User: The target is an immunoglobulin V-set domain-containing protein from Salmoninae, and the binder is a nanobody.
Target sequence: MYILATAVCLLGFASAQKVTNLNSCLTKEQNLRMDCEYELTALSPVPTCTYNLENNVVGSTDPAMSPDPTFKNRGTVTIMEGSTTCRLNLTGLSDDKPKNFTCTIKQKETVSKSSIVEKKLLLPCSAWSEHGSMLMMTVTSLVLLLEAKWL
Starting design: EVQLQASGGGLVQAGGSLRLSCAASGRLYNVLAIAWFRQAPGKEREFVTAIRLLTGSTSYTDSVKGRFTISRDNAKNTVYLEMNSLKPEDTAVYYCATSRAGGNLDYSLESSYAYWGQGTQVTVSS
How does the starting design sit on the target?

Model: Structures and binding outcomes here are all computed; none has been measured. Residues are numbered sequentially along each chain, not by an antibody scheme. In the modelled complex, CDR1 lies along the target's E39 to L43 stretch: the binder's L28 rests on T41 and L43, Y29 on E39, and I34 on L43, while L32 reaches G82 and S83. In CDR2, R52 forms a salt bridge with the target's E81, and L54 sits against P47, I79 and T84. CDR3 adds only L105, against G82. The framework helps too: the side chains of R72 and N77 hydrogen-bond to the backbone of L43, and the backbone of D73 bonds to S44.

User: Trial 1 pairs L28->S in CDR1 with L54->T in CDR2. What is the net effect on binding?

Model: A large net loss is predicted, so the starting design remains the incumbent. L28 covers the target's T41 and L43, and L54 covers P47, I79 and T84. With both swapped, the model finds no placement it trusts. A likely reason is that serine and threonine are smaller and more polar than leucine, leaving less greasy surface for these patches. The pair doesn't show which swap matters more.

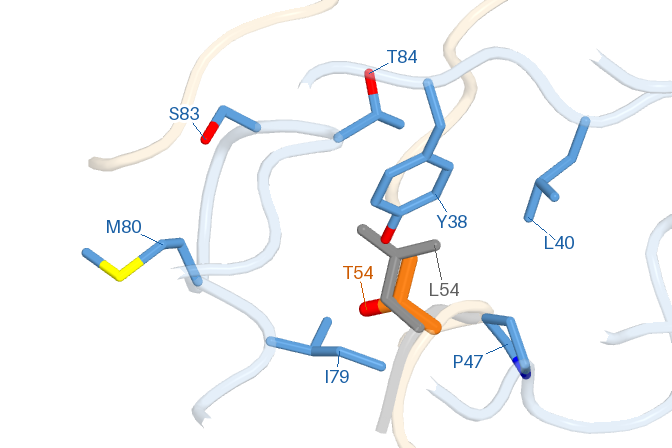
Close-up of L54->T laid onto the earlier pose, with the old side chain gray, the new one orange and the target's P47, I79 and T84 among the residues in blue. Each close-up shows one of several predicted models, with close polar atoms joined by dashes; the description keeps to bonds found in a majority of the models.

User: Trial 2 keeps CDR1 greasy but bulkier, with L28->Y and I34->W. Is complex formation favoured or disfavoured?

Model: Strongly disfavoured, by the prediction, and the incumbent stays. L28 and I34 both rest on the target's L43, and L28 also touches T41. The variant has no dependable modelled pose, so its new contacts can't be read. Perhaps two large aromatic rings are too bulky for the space around L43, though the swaps aren't separated.

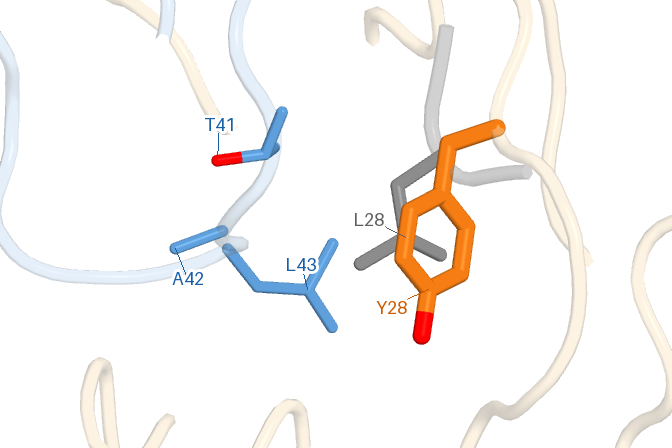
Close-up of L28->Y laid onto the earlier pose, with the target's T41, A42 and L43.

User: Trial 3 combines L54->F in CDR2 with L105->V in CDR3. Would that be a gain or a loss?

Model: A loss is expected, a plain one, and the incumbent holds. L54 sits against the target's P47, I79 and T84, and L105 against G82. Neither replacement has a contact the model is sure of. One swap adds bulk and the other removes it, so a change of size in either place could be to blame.

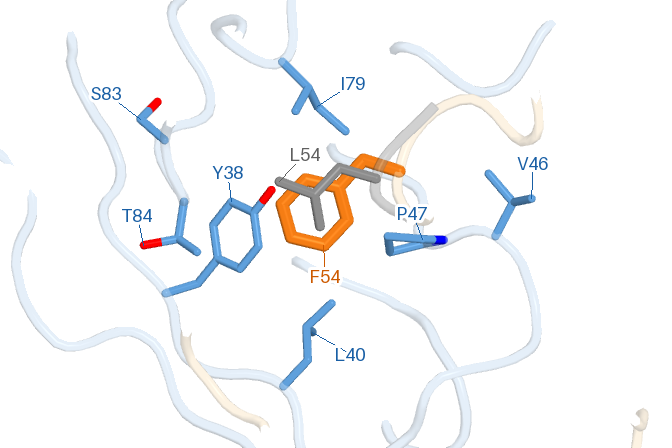
Close-up of L54->F, with the target's P47, I79 and T84 among the residues drawn.

User: Trial 4 makes L28->I in CDR1 and G102->P in CDR3. Weaker or stronger?

Model: Stronger, the model predicts, and this variant becomes the incumbent. I28 still covers the target's T41 and L43 and now reaches A42 too. G102 had no steady contact, and P102 only grazes G82. Nearby, L53 settles on L43, A101 on S83, and the backbone of G103 bonds to that of G82. Isoleucine is as greasy as leucine but branches differently, which may suit this patch; the proline could equally have contributed.

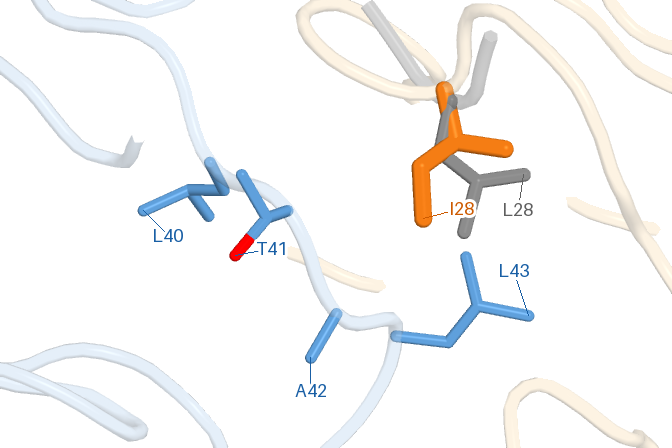
Close-up of L28->I, with the target's L40, T41, A42 and L43.

User: Trial 5 reverts I28->L and adds L53->Q in CDR2. Does this give better affinity than the incumbent has?

Model: No, much poorer affinity is predicted, and the incumbent stays. Q53 does gain something: its side chain hydrogen-bonds to the backbone of the target's A42 and L43 while still resting on L43. But L28 now only brushes L40, T41 and L43, where I28 had firm contact. The inference is that the new hydrogen bonds don't repay the lost greasy contact.

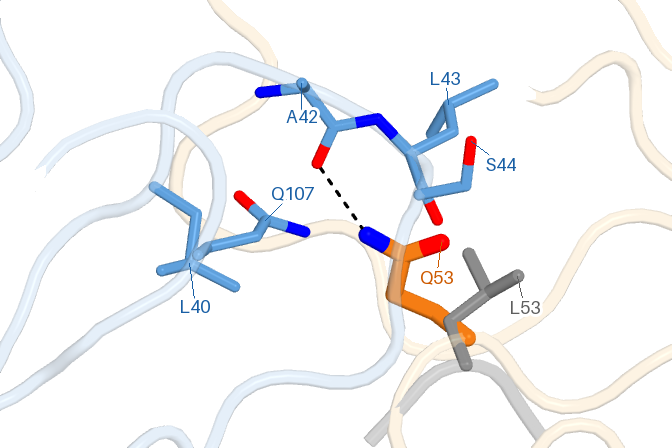
Close-up of L53->Q, with the target's A42, L43 and S44 among the residues drawn.

User: Trial 6 tries I28->L again, this time with A101->F in CDR3. How does the binder compare with the incumbent?

Model: It is predicted to bind far worse, so nothing is carried forward. I28 rests on the target's T41, A42 and L43, and A101 on S83. The model can't place the variant reliably. Phenylalanine is much larger than alanine and may crowd the surface near S83, but the return to leucine could also be costing something.

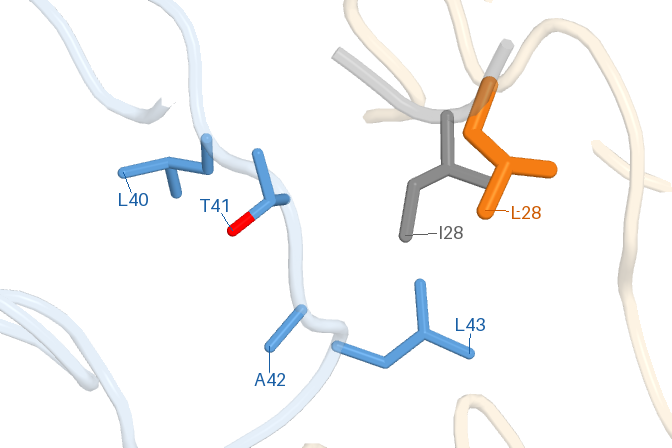
Close-up of I28->L laid onto the earlier pose, with the target's L40, T41, A42 and L43.

User: Trial 7 joins L32->V in CDR1 to L53->E in CDR2. What is the net effect?

Model: A large net loss, according to the prediction; the incumbent is unchanged. L32 rests on the target's G82 and S83, and L53 on L43. Afterwards neither position has a trustworthy contact. Glutamate would put a negative charge against greasy L43, a plausible penalty, while valine is simply smaller than leucine. The trial can't divide the blame.

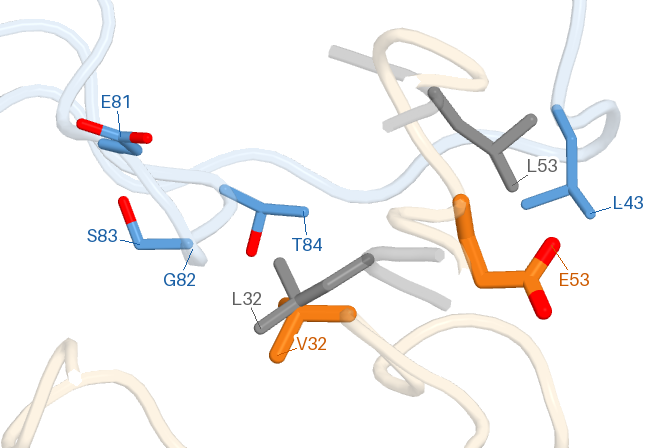
Close-up of L32->V and L53->E, with the target's L43, E81, G82, S83 and T84.

User: Trial 8 is a single swap in CDR2, T55->R. Is complex formation favoured or disfavoured?

Model: Favoured, the model predicts, and the variant becomes the incumbent. T55 only grazes the target's V46 and E81. R55 lies against E81, forms a salt bridge with it, and hydrogen-bonds through its side chain to the backbone of I79. Opposite charges probably explain the gain, and with no other swap present, it belongs to this position.

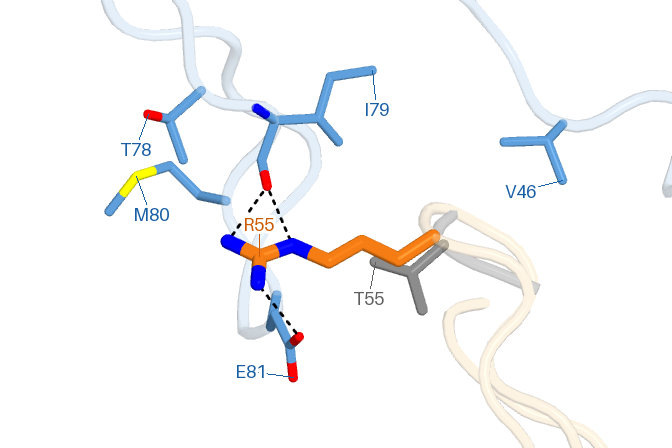
Close-up of T55->R, with the target's V46, I79 and E81 among the residues drawn.

User: Trial 9 alters CDR3 twice, with S99->N and L105->F. A gain or a loss?

Model: A loss is predicted, a plain one, and the incumbent stays. Position 99 has no steady contact before or after. L105, which rests on the target's E81 in the incumbent, loses its hold as phenylalanine. L32 also lets go of S83, though the backbone of N30 gains a bond with that of L40. Phenylalanine's extra bulk may fit poorly here.

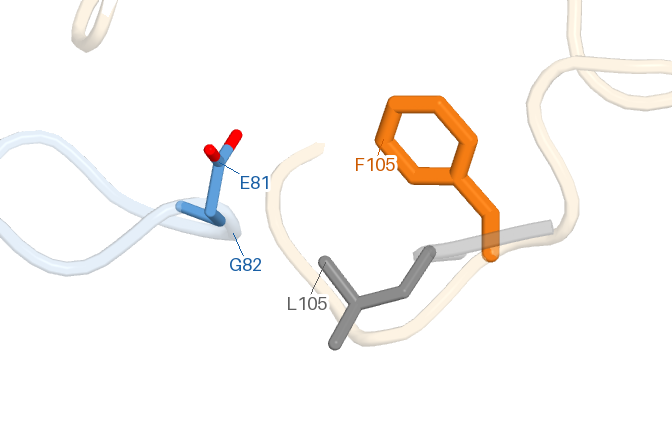
Close-up of L105->F, with the target's E81 and G82.

User: Trial 10 makes one CDR1 swap, N30->K. Weaker or stronger?

Model: Much weaker, by the prediction, so N30 is kept. Its hydrogen bond to the target's T84 is the contact at stake, and with lysine the model has no pose it can stand behind. Lysine is longer and charged, and may not replace the compact, neutral asparagine. As the only swap, it carries the whole predicted loss.

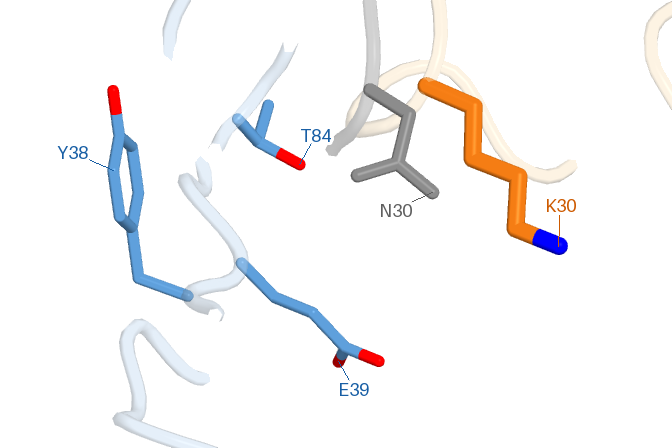
Close-up of N30->K, with the target's Y38, E39 and T84.

User: Trial 11 undoes the arginine with R55->T and adds G103->S in CDR3. Does affinity improve on the incumbent's?

Model: No, poorer affinity is predicted, and the incumbent holds. T55 goes back to grazing V46 and E81 on the target, without the salt bridge or the bond to I79. S103 keeps the same backbone-to-backbone bond with G82, and N30 gains one with L40. The lost charge pairing is the likelier cause, though serine's share isn't isolated.

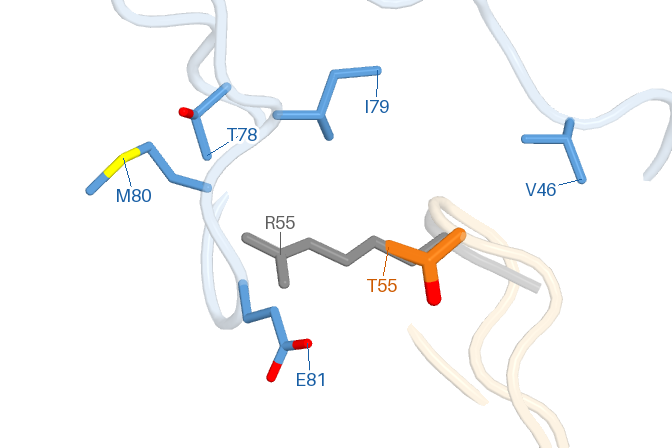
Close-up of R55->T, with the target's V46, I79 and E81 among the residues drawn.

User: Trial 12 puts in two aromatics, L54->Y in CDR2 and L105->W in CDR3. How does it compare?

Model: It is predicted to bind far worse, and the incumbent stays. Oddly, Y54 touches more of the target than L54 did: Y38, L40 and P47 as well as T84. W105, however, merely skims G82 and gives up L105's contact with E81. The contacts alone don't explain so large a drop; the added bulk may carry a cost they don't show.

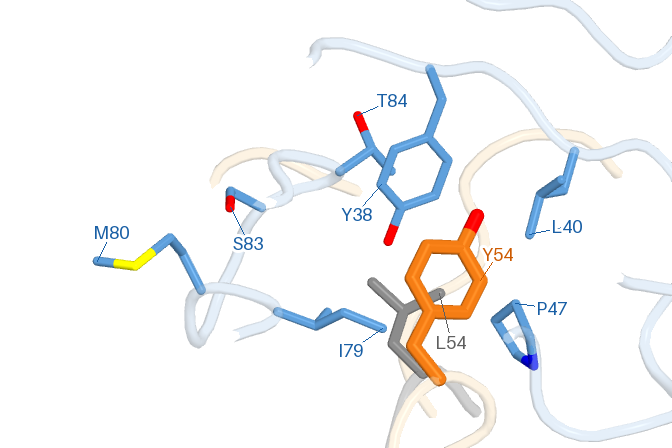
Close-up of L54->Y, with the target's Y38, L40, P47 and T84 among the residues drawn.

User: Trial 13 combines R55->T in CDR2 with L105->F in CDR3. What is the net effect?

Model: A net loss is predicted, plain in size, and the incumbent remains. T55 only skims the target's V46, I79 and E81, again without the salt bridge. F105 does find a contact, on G82, but leaves E81. Losing the charge pairing is a reasonable explanation, with the phenylalanine as a possible second cost.

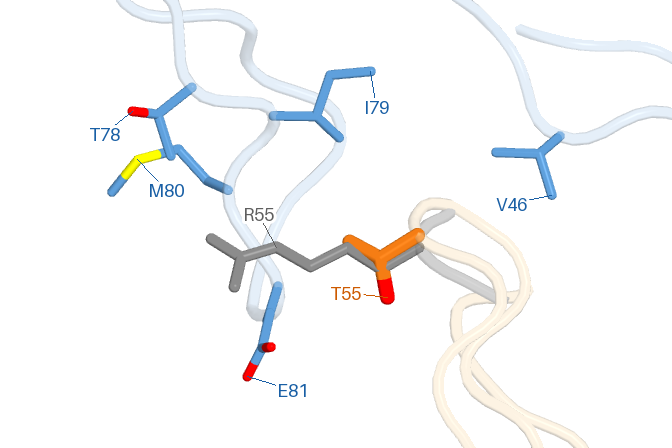
Close-up of R55->T, with the target's V46, I79 and E81 among the residues drawn.

User: Trial 14 makes L32->I in CDR1 and G56->N in CDR2. Is complex formation favoured or disfavoured?

Model: Favoured, the model predicts, and this becomes the incumbent. I32 keeps the target's G82 but drops S83, while N56 rests on V46, which G56 only grazed. N30 gains most: contact with E39, plus backbone and side-chain hydrogen bonds to the backbone of L40. L54 loses T84. The firmer hold by N30 fits the gain, but which swap brings it about is unclear.

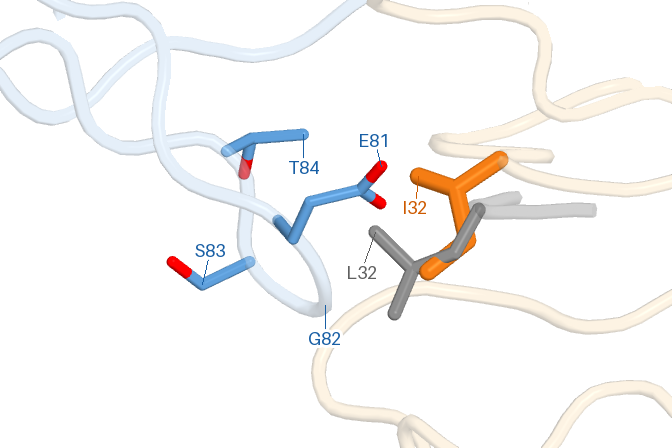
Close-up of L32->I, with the target's E81, G82, S83 and T84.

User: Trial 15 brings back I28->L, now with L53->F in CDR2. A gain or a loss?

Model: A plain loss is predicted, and the incumbent stays. L28 only brushes the target's L40 and T41, while F53 still rests on L43. S57 and Y107 each gain a hydrogen bond to E81, but I34 leaves L43, L54 leaves I79 and R72 leaves S44. The new polar contacts apparently don't make up for the lost packing.

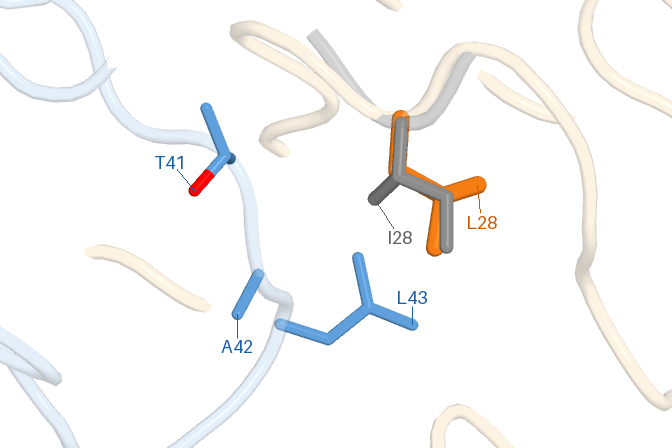
Close-up of I28->L, with the target's T41, A42 and L43.

User: Trial 16 makes R55->S in CDR2 and P102->G in CDR3. Weaker or stronger?

Model: Neither; predicted binding is about the same, and the incumbent is kept. S55 just grazes the target's V46, losing R55's contact with E81 and its bond to the backbone of I79. In CDR3, G102 takes over the backbone bond with G82 that G103 had, and L105 moves onto G82. Changes in CDR3 may offset the loss at 55, or arginine may matter less in this incumbent.

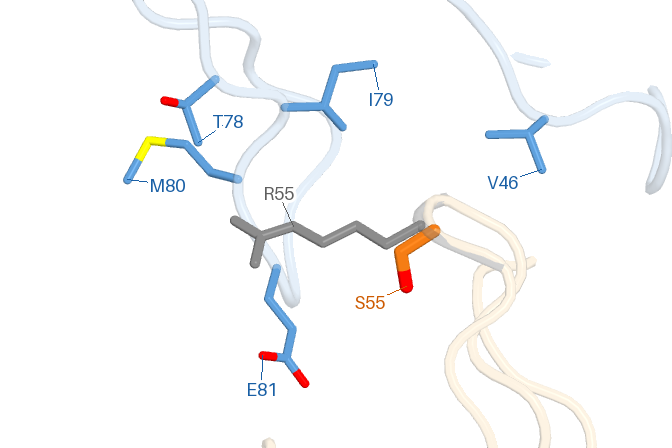
Close-up of R55->S, with the target's V46, I79 and E81 among the residues drawn.

User: Trial 17 is a single CDR1 swap, N30->E. Does it give better affinity than the incumbent has?

Model: No, far poorer affinity is predicted. N30 touches E39 and T84 on the target and bonds to the backbone of L40; with glutamate, no believable pose remains. Repulsion from E39 is tempting as a reason, but positively charged lysine failed here too. A neutral asparagine seems to be what the site prefers.

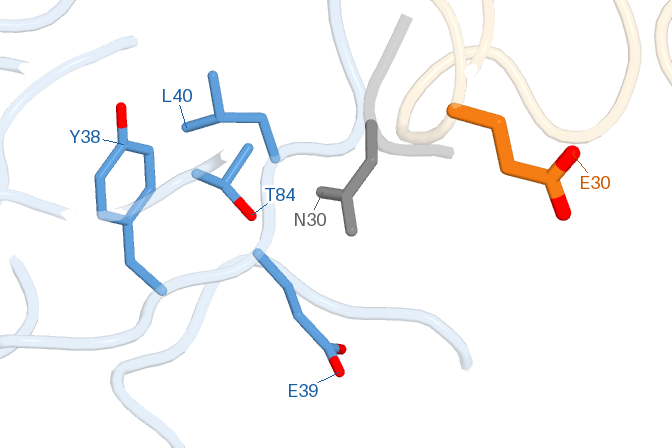
Close-up of N30->E laid onto the earlier pose, with the target's Y38, E39, L40 and T84.

User: So which design is best overall, and what does this target want?

Model: The best is the incumbent from trial 14, predicted to bind far better than the starting design. It carries I28, I32, R55, N56 and P102.
Final design: EVQLQASGGGLVQAGGSLRLSCAASGRIYNVIAIAWFRQAPGKEREFVTAIRLLRNSTSYTDSVKGRFTISRDNAKNTVYLEMNSLKPEDTAVYYCATSRAPGNLDYSLESSYAYWGQGTQVTVSS

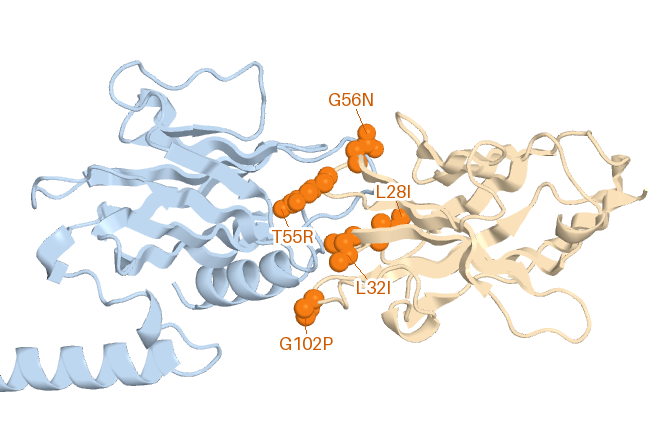
The whole final complex, target pale blue and binder pale orange, with the side chains that differ from the start as orange spheres.

The predictions favor a greasy CDR1 and CDR2 surface against the target's T41 to L43 stretch. Position 28 does best as isoleucine; serine, tyrosine and leucine all came with losses, though always beside another swap. Leucine is favored at 53 and 54, where polar, charged and aromatic replacements appeared only in losing pairs. At 105, leucine likewise outlasted valine, phenylalanine and tryptophan.

The clearest lessons come from single swaps. Position 30 wants asparagine, since lysine and glutamate each brought a large predicted loss. Position 55 gained from arginine, which can pair with the target's E81, but the even result with serine and G102 leaves its present worth in doubt. I32, N56 and P102 arrived in winning pairs, so their separate value is unknown.

R52, R72, D73 and N77 also hold the target in the model and were never varied, so keeping them is the cautious choice. What the predictions advise against is charge at 30, added bulk at 54 or 105, and trading greasy contact near L43 for a few new hydrogen bonds.